User: The target is a bacterial DUF2169 domain-containing protein: MDRFEVALYPPLAECPPERRSYRQAHLAINGQSLLELVRTAEEPWARAEYLERLPEFENPDEFRFEPGDYHYLPASWLLLPSLELLGRPRDPGFALELGDPRRSKATVLGCTCGIVQCWFVQVRVTVRAEVVEWSEFGQFHRPHWHYGLGPFTFDRRQYEAQLVPQEAEPGAAPDTAR
The starting minibinder is: MSYSIRSLMEKLREKGKSDEEMEEEIIEVFDELQKEFPDFDLDEIALYFYKLVIELGINPSRVHRIVHRIFRR

Predicted complex (target, then binder):
């Protein structure tokens, strides 16, 4: 069984009361930061794309090699009452055609610009009786990138306990928590 | 996709543009998308915009860097 952990950042002691509802959910799998897992998985794909497309540009600075360039999401996107990580992700509406398999995938990392679905990573969350499975990691705009991450299988009770929006507790956020 | 959005997106495919020129064009595209889809929130607009970027073969990484400048300014 893999281990899923959520910690809210910044820590409560460092967060002004008026900003506490905007804290970000830092995610870890088996004690490793999700951002670092994704960065490592993306590196060969981002490098190949950079090298392949470099001749298309007069100025090399027009196209950069930036694997893992994402941000953790606000707690409100991922934690209860949101069902994003419980197999009922937000509806993309008219932006995707019916039948697009990405319509049912959860967004787990978002763009650093503050518009989550500007540049983002998805995963398929499958909830079963006693387990939750994460599979099919993918960059939304790069369907041909294969991450080689997972599938991960989490104990459902432990997983769901991480989705309750609380103060940081023992069992802290990935790598940087508590 | 409206004819005006298609026309604006085709301008983004033109080579030799500065980041500043592309920034102005991208802002214009977002404005037109918001007019065409007034019920979309900004995440839905961005999702549709990047779908068009990919379909038209526009460099999504460069576009992303410029979009980042627009919304982080």
């Amino acid at each position: 069984m893999d281990r899923f952990e959520v910690a809210l950042y910044p820590p409560l002691a460092e967060c002004p009361p008026e900003r506490r509802s905007y804290r970000q959910a830092h995610l870890a799998i088996n004690g490793q930061s999700l951002l670092e897992l994704v960065r490592t998985a993306e590196e060969p794909w981002a490098r190949a794309e950079y090298l392949e497309r470099l001749p298309e540009f007069e100025n090399p600075d027009e196209f950069r090699f930036e694997p893992g360039d994402y941000h953790y999401l606000p707690a409100s996107w991922l934690l209860l009452p949101s069902l994003e990580l419980l197999g009922r992700p937000r509806d993309p509406g008219f932006a995707l055609e019916l039948g697009d398999p990405r319509r049912s995938k959860a967004t787990v990392l978002g763009c650093t610009c503050g518009i989550v679905q500007c540049w983002f990573v998805q995963v398929r969350v499958t909830v079963r009786a006693e387990v939750v499975e994460w599979s099919e990691f993918g960059q939304f705009h790069r369907p041909h990138w294969h991450y080689g991450l997972g599938p991960f299988t989490f104990d459902r009770r432990q997983y769901e306990a991480q989705l309750v929006p609380q103060e940081a507790e023992p069992g802290a956020a990935p790598d940087t928590a508590r | 996709m409206s004819y005006s959005i298609r026309s604006l997106m085709e301008k983004l495919r033109e080579k030799g543009k500065s980041d500043e020129e592309m920034e102005e064009e991208i802002i214009e595209v977002f404005d037109e998308l918001q007019k065409e889809f007034p019920d979309f929130d900004l995440d839905e607009i961005a999702l549709y915009f990047y779908k068009l970027v990919i379909e038209l073969g526009i460099n999504p990484s460069r576009v992303h860097r410029i979009v980042h400048r627009i919304f982080r300014r």

Model: All structures and binding outcomes here come from computational prediction, not laboratory measurement.

User: What does the binder edit L42->W do? L42, in helix 3, rests against target I115.

Model: The mutant is predicted to bind worse, with no reliable placement on the target. The indole is probably too bulky for a spot that suits leucine.

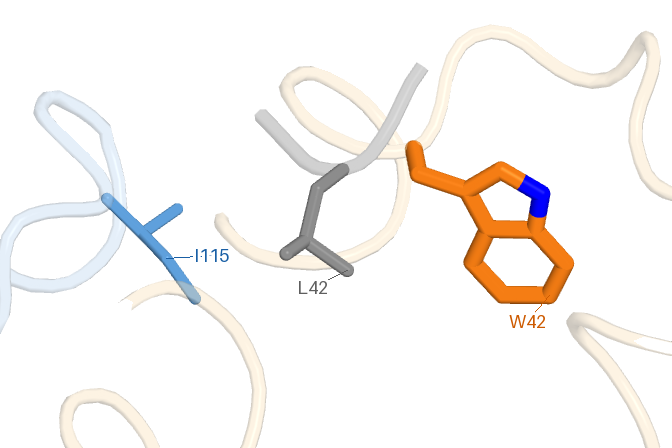
L42->W beside target I115, overlaid on the earlier pose, with the old side chain gray, the new one orange and target residues blue. The close-ups each come from a single predicted structure, whose polar contacts are dashed; the discussion ignores those that don't recur across predictions.

User: And I58->T? This loop residue only grazes target R53.

Model: The modelled interface deteriorates, and the pose becomes uncertain. So faint a contact doesn't explain that; isoleucine may help shape the binder's own loop.

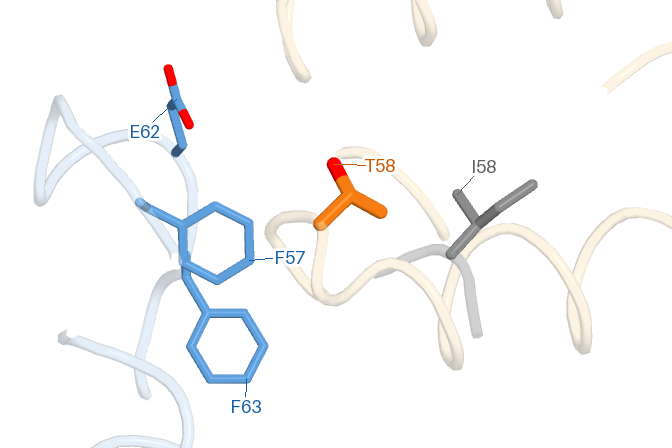
I58->T overlaid on the earlier pose, near target F57, E62 and F63.

User: What about D43->Q? D43, in helix 3, touches target I115 and Q117 and hydrogen-bonds to the backbone of V116 and Q117.

Model: This is expected to reduce affinity, and no dependable pose emerges. Glutamine's extra length likely spoils the geometry of those backbone bonds.

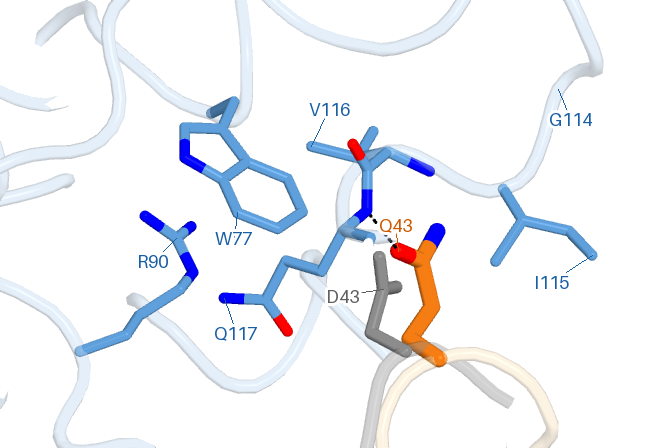
D43->Q with target W77, I115, V116 and Q117.

User: How does Y50->K/R62->E fare? Y50, in helix 3, lies against target C118, W119 and H141, while R62, in helix 4, forms a salt bridge with target E62.

Model: It is predicted to bind worse, without a settled pose. Losing the aromatic ring or facing an acid with another acid could each be responsible.

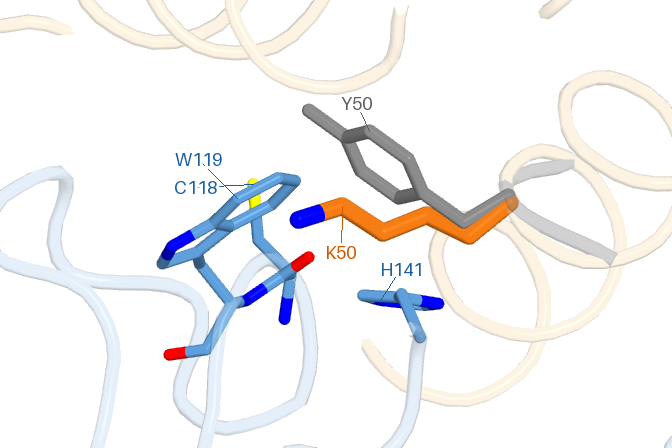
Y50->K overlaid on the earlier pose, with target C118, W119 and H141.

User: And S61->I/R65->I, in helix 4? S61 touches target F63 and hydrogen-bonds to R142. R65 bonds to the backbone of target E62 and sits against the like-charged R64.

Model: The modelled interface improves, making this the baseline. I61 meets target E49 and F57, and I65 meets F63. Binder N59 gains contact with target R53 and E56, and binder R62 bonds to that E56's backbone. Covering the phenylalanines and relieving charge repulsion may both help, though the edits can't be separated.

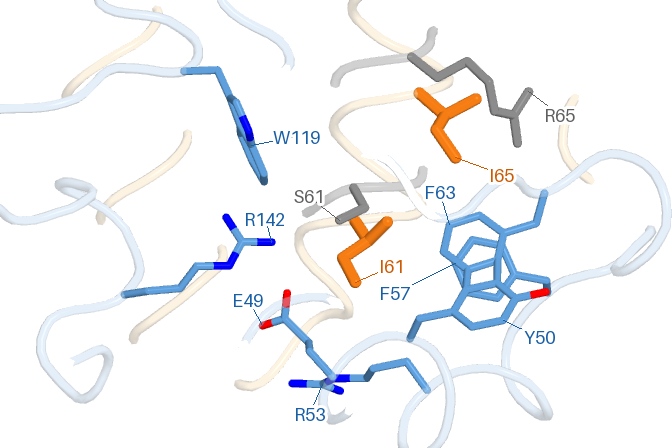
S61->I/R65->I with target E49, F57, F63 and R142.

User: What of D19->S/F37->Y/D43->Y? D19, in helix 2, makes a backbone hydrogen bond with target E58 despite their like charges. Loop residue F37 touches target F94, and D43 holds the backbone of target V116 and Q117.

Model: Predicted binding is far worse, with no trustworthy pose. Since glutamine at 43 also does poorly, the large tyrosine there is a plausible cause, but the other edits may contribute.

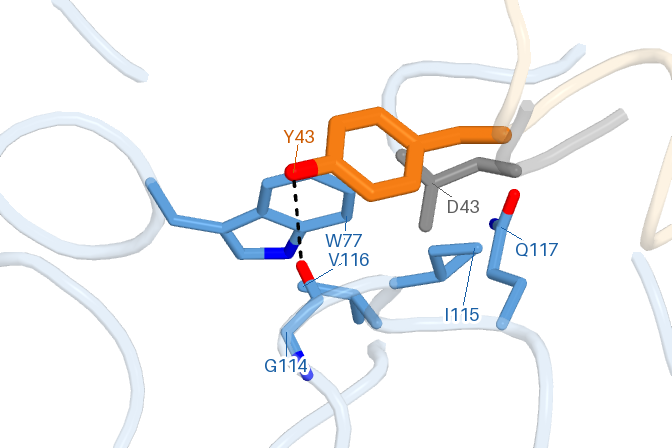
D43->Y with target W77, I115, V116 and Q117.

User: What happens with H64->K? H64, in helix 4, leans on target W119.

Model: Expected affinity is about the same, so the baseline stays. K64 keeps the W119 contact and forms a salt bridge with target D69, but binder H68 loses its hydrogen bond to target T112. The gain and loss may cancel.

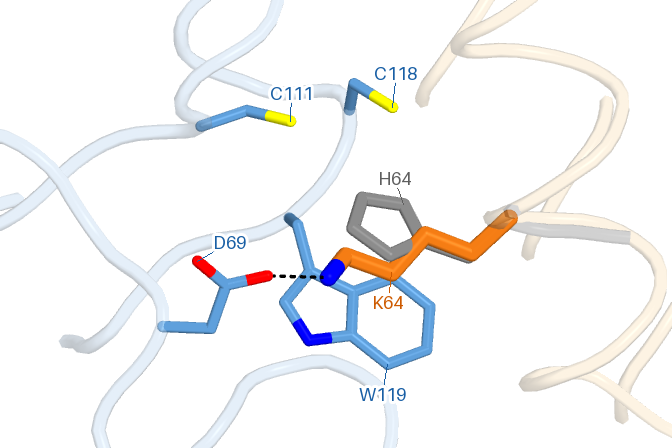
H64->K with target D69, C111, C118 and W119.

User: And A46->Y/Y50->S/K51->E, in helix 3? A46 touches target C118, Y50 covers C118, W119 and H141, and K51 brushes A95 and E97.

Model: The modelled interface deteriorates sharply, leaving the placement unclear. Crowding at 46, a lost ring at 50 and a new acid near target E97 are all possible reasons.

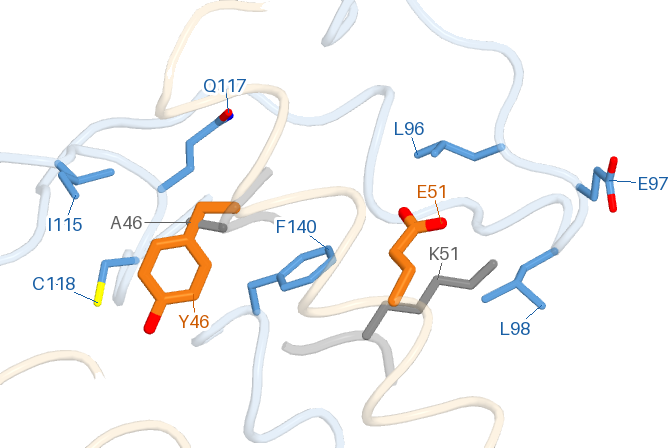
A46->Y and K51->E with target E97, Q117, C118 and F140.

User: What about E44->Q/N59->Q/H64->K? E44, in helix 3, skims target P92. Loop residue N59 touches target R53 and hydrogen-bonds to E56, and H64 rests on target W119.

Model: This mutant is predicted to bind far better and becomes the baseline. Q44 has no lasting target contact, Q59 hydrogen-bonds to target R53, and K64 pairs with target D69. Binder D41 gains a salt bridge with target R90, binder D43 reaches target W77, and I61 now lies on target F63 and W119. H64->K alone makes little difference, so the gain presumably needs one or both glutamines, perhaps together with the lysine.

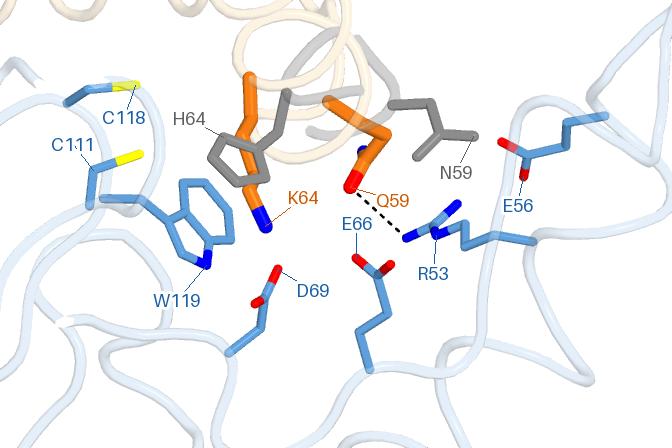
N59->Q and H64->K with target R53, E56, D69 and W119.

User: How about I61->W, replacing that isoleucine against target F63 and W119?

Model: The edit is expected to reduce affinity. W61 touches target F57 and F63 but no longer W119, and binder D19 loses its contact with target E58. The larger ring may shift how the binder sits.

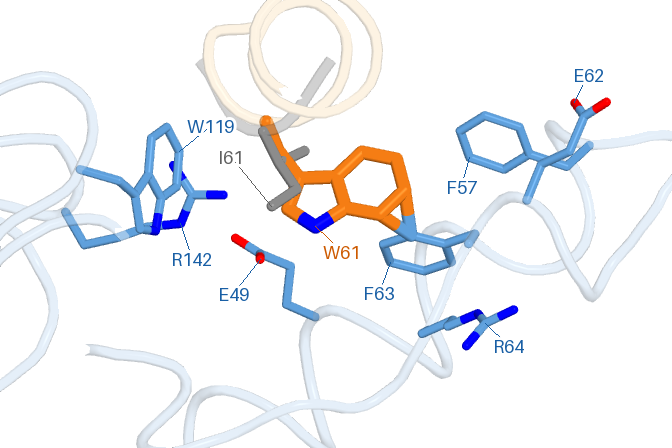
I61->W with target F57, F63, W119 and R142.

User: And V67->I? V67, in helix 4, contacts target C118.

Model: Predicted binding is better, and this is the new baseline. I67 still touches C118, perhaps filling the space more snugly with its extra carbon. The contacts alone don't explain the gain, since binder K64's salt bridge and D19's hydrogen bond both disappear.

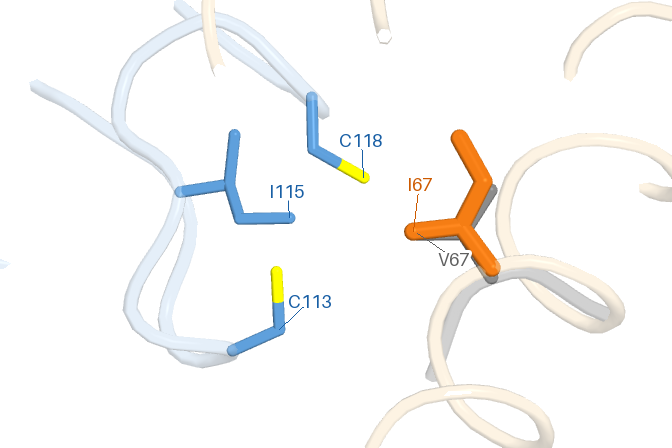
V67->I with target C113, I115 and C118.

User: What does Y50->Q/R62->Q do? Y50 covers target C118, W119 and H141 and bonds to the C118 backbone. R62 lies on target F57 and bonds to the E56 backbone.

Model: A large drop in affinity is expected, and the pose is unresolved. Glutamine can hydrogen-bond but probably cannot replace tyrosine's broad face or arginine's reach and charge. Either loss could dominate.

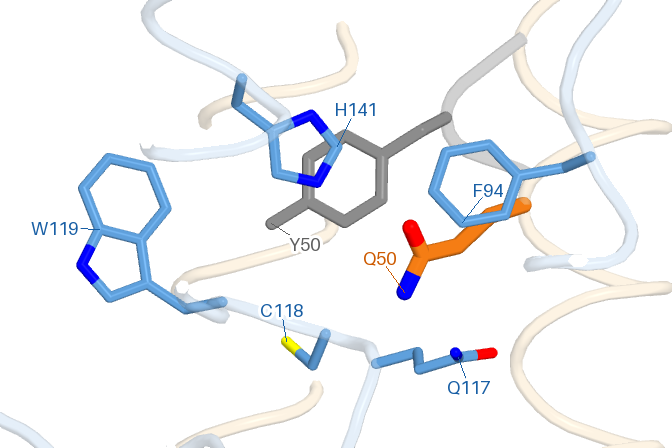
Y50->Q with target C118, W119 and H141.

User: And K51->H? K51 now touches target A95 and hydrogen-bonds to the F94 backbone.

Model: The modelled interface is essentially unchanged in quality, and the baseline keeps lysine. H51 still touches target A95 and bonds to its backbone instead, apparently an even trade.

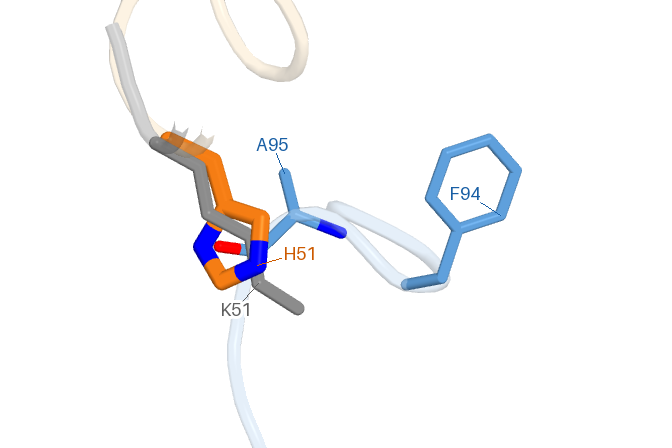
K51->H with target F94 and A95.

User: What about D41->F/L42->I/I61->P? Loop residue D41 currently has no persistent target contact, L42 touches target I115, and I61 meets target F63 and W119.

Model: The mutant is predicted to bind much worse, with no clear docking position. Proline could distort the start of helix 4, while the other edits could disturb the start of helix 3; their effects aren't separable.

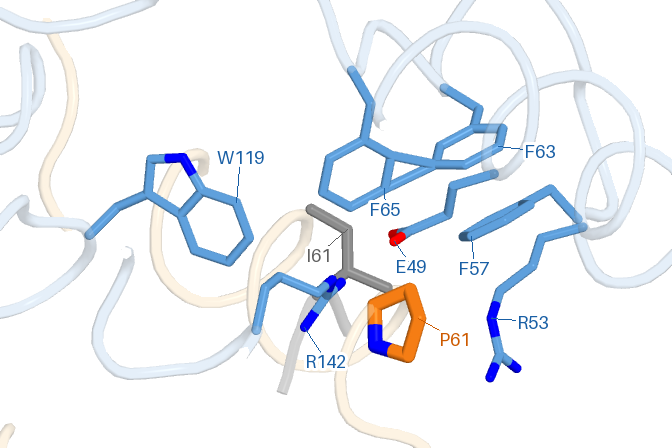
I61->P with target F57, F63, W119 and R142.

User: And D43->N/P60->A/I65->S? D43 touches target W77 and Q117 and bonds to the V116 and Q117 backbone. P60, in helix 4, lies on target W119 and H141, and I65 on target F57 and E62.

Model: The modelled interface deteriorates greatly, so the baseline stands. N43 preserves aspartate's contacts, but A60 hardly reaches target W119 and S65 makes no stable contact. Lost nonpolar packing is the likely cause, although the missing charge at 43 may also matter.

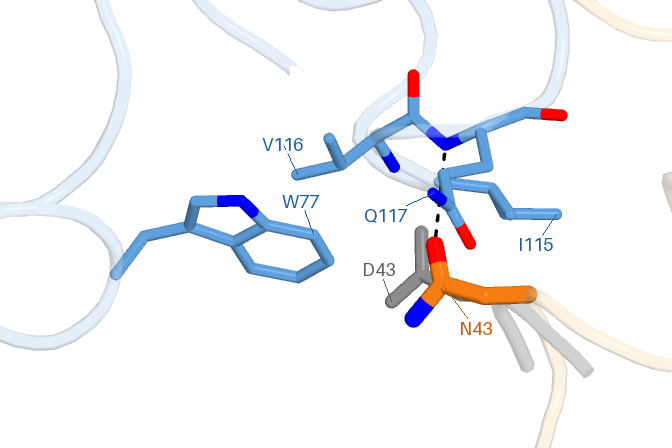
D43->N with target W77, I115, V116 and Q117.

User: Which design is best overall, and what does this target want?

Model: The best carries E44->Q/N59->Q/S61->I/H64->K/R65->I/V67->I and is predicted to bind far better than the start: MSYSIRSLMEKLREKGKSDEEMEEEIIEVFDELQKEFPDFDLDQIALYFYKLVIELGIQPIRVKIIIHRIFRR

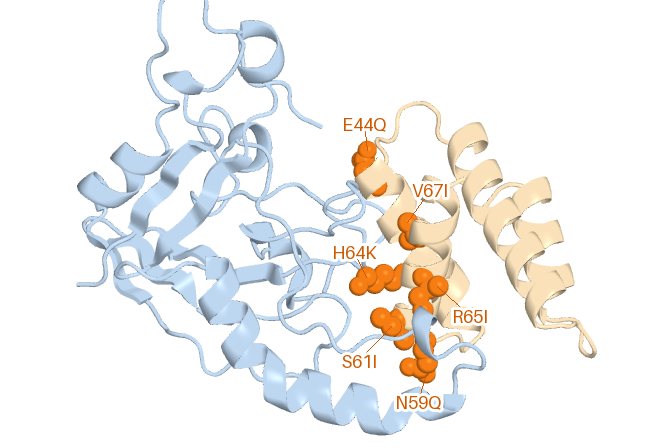
The whole final complex, with the target pale blue, the binder pale orange and the changed side chains as orange spheres.

In helix 3, the predictions favor leucine at 42 against target I115 and a short hydrogen-bond acceptor, aspartate, at 43 for the backbone of target V116 and Q117. They also favor keeping Y50 over target C118, W119 and H141, though it is only ever replaced alongside other edits. Binder L47, never varied, contacts target P92, A95, F120 and F140, and position 51 accepts lysine or histidine.

Around helix 4, they favor keeping I58 and placing medium-sized nonpolar side chains, P60, I61, I65 and I67, along target F57, F63, C118 and W119. Binder R62 suits the acidic surroundings of target E56 and E62, and Q44, Q59 and K64 are favored as a set.

The predictions argue against tryptophan at 42 or 61, longer side chains at 43, and combinations that remove the ring at 50 or shrink 60 and 65.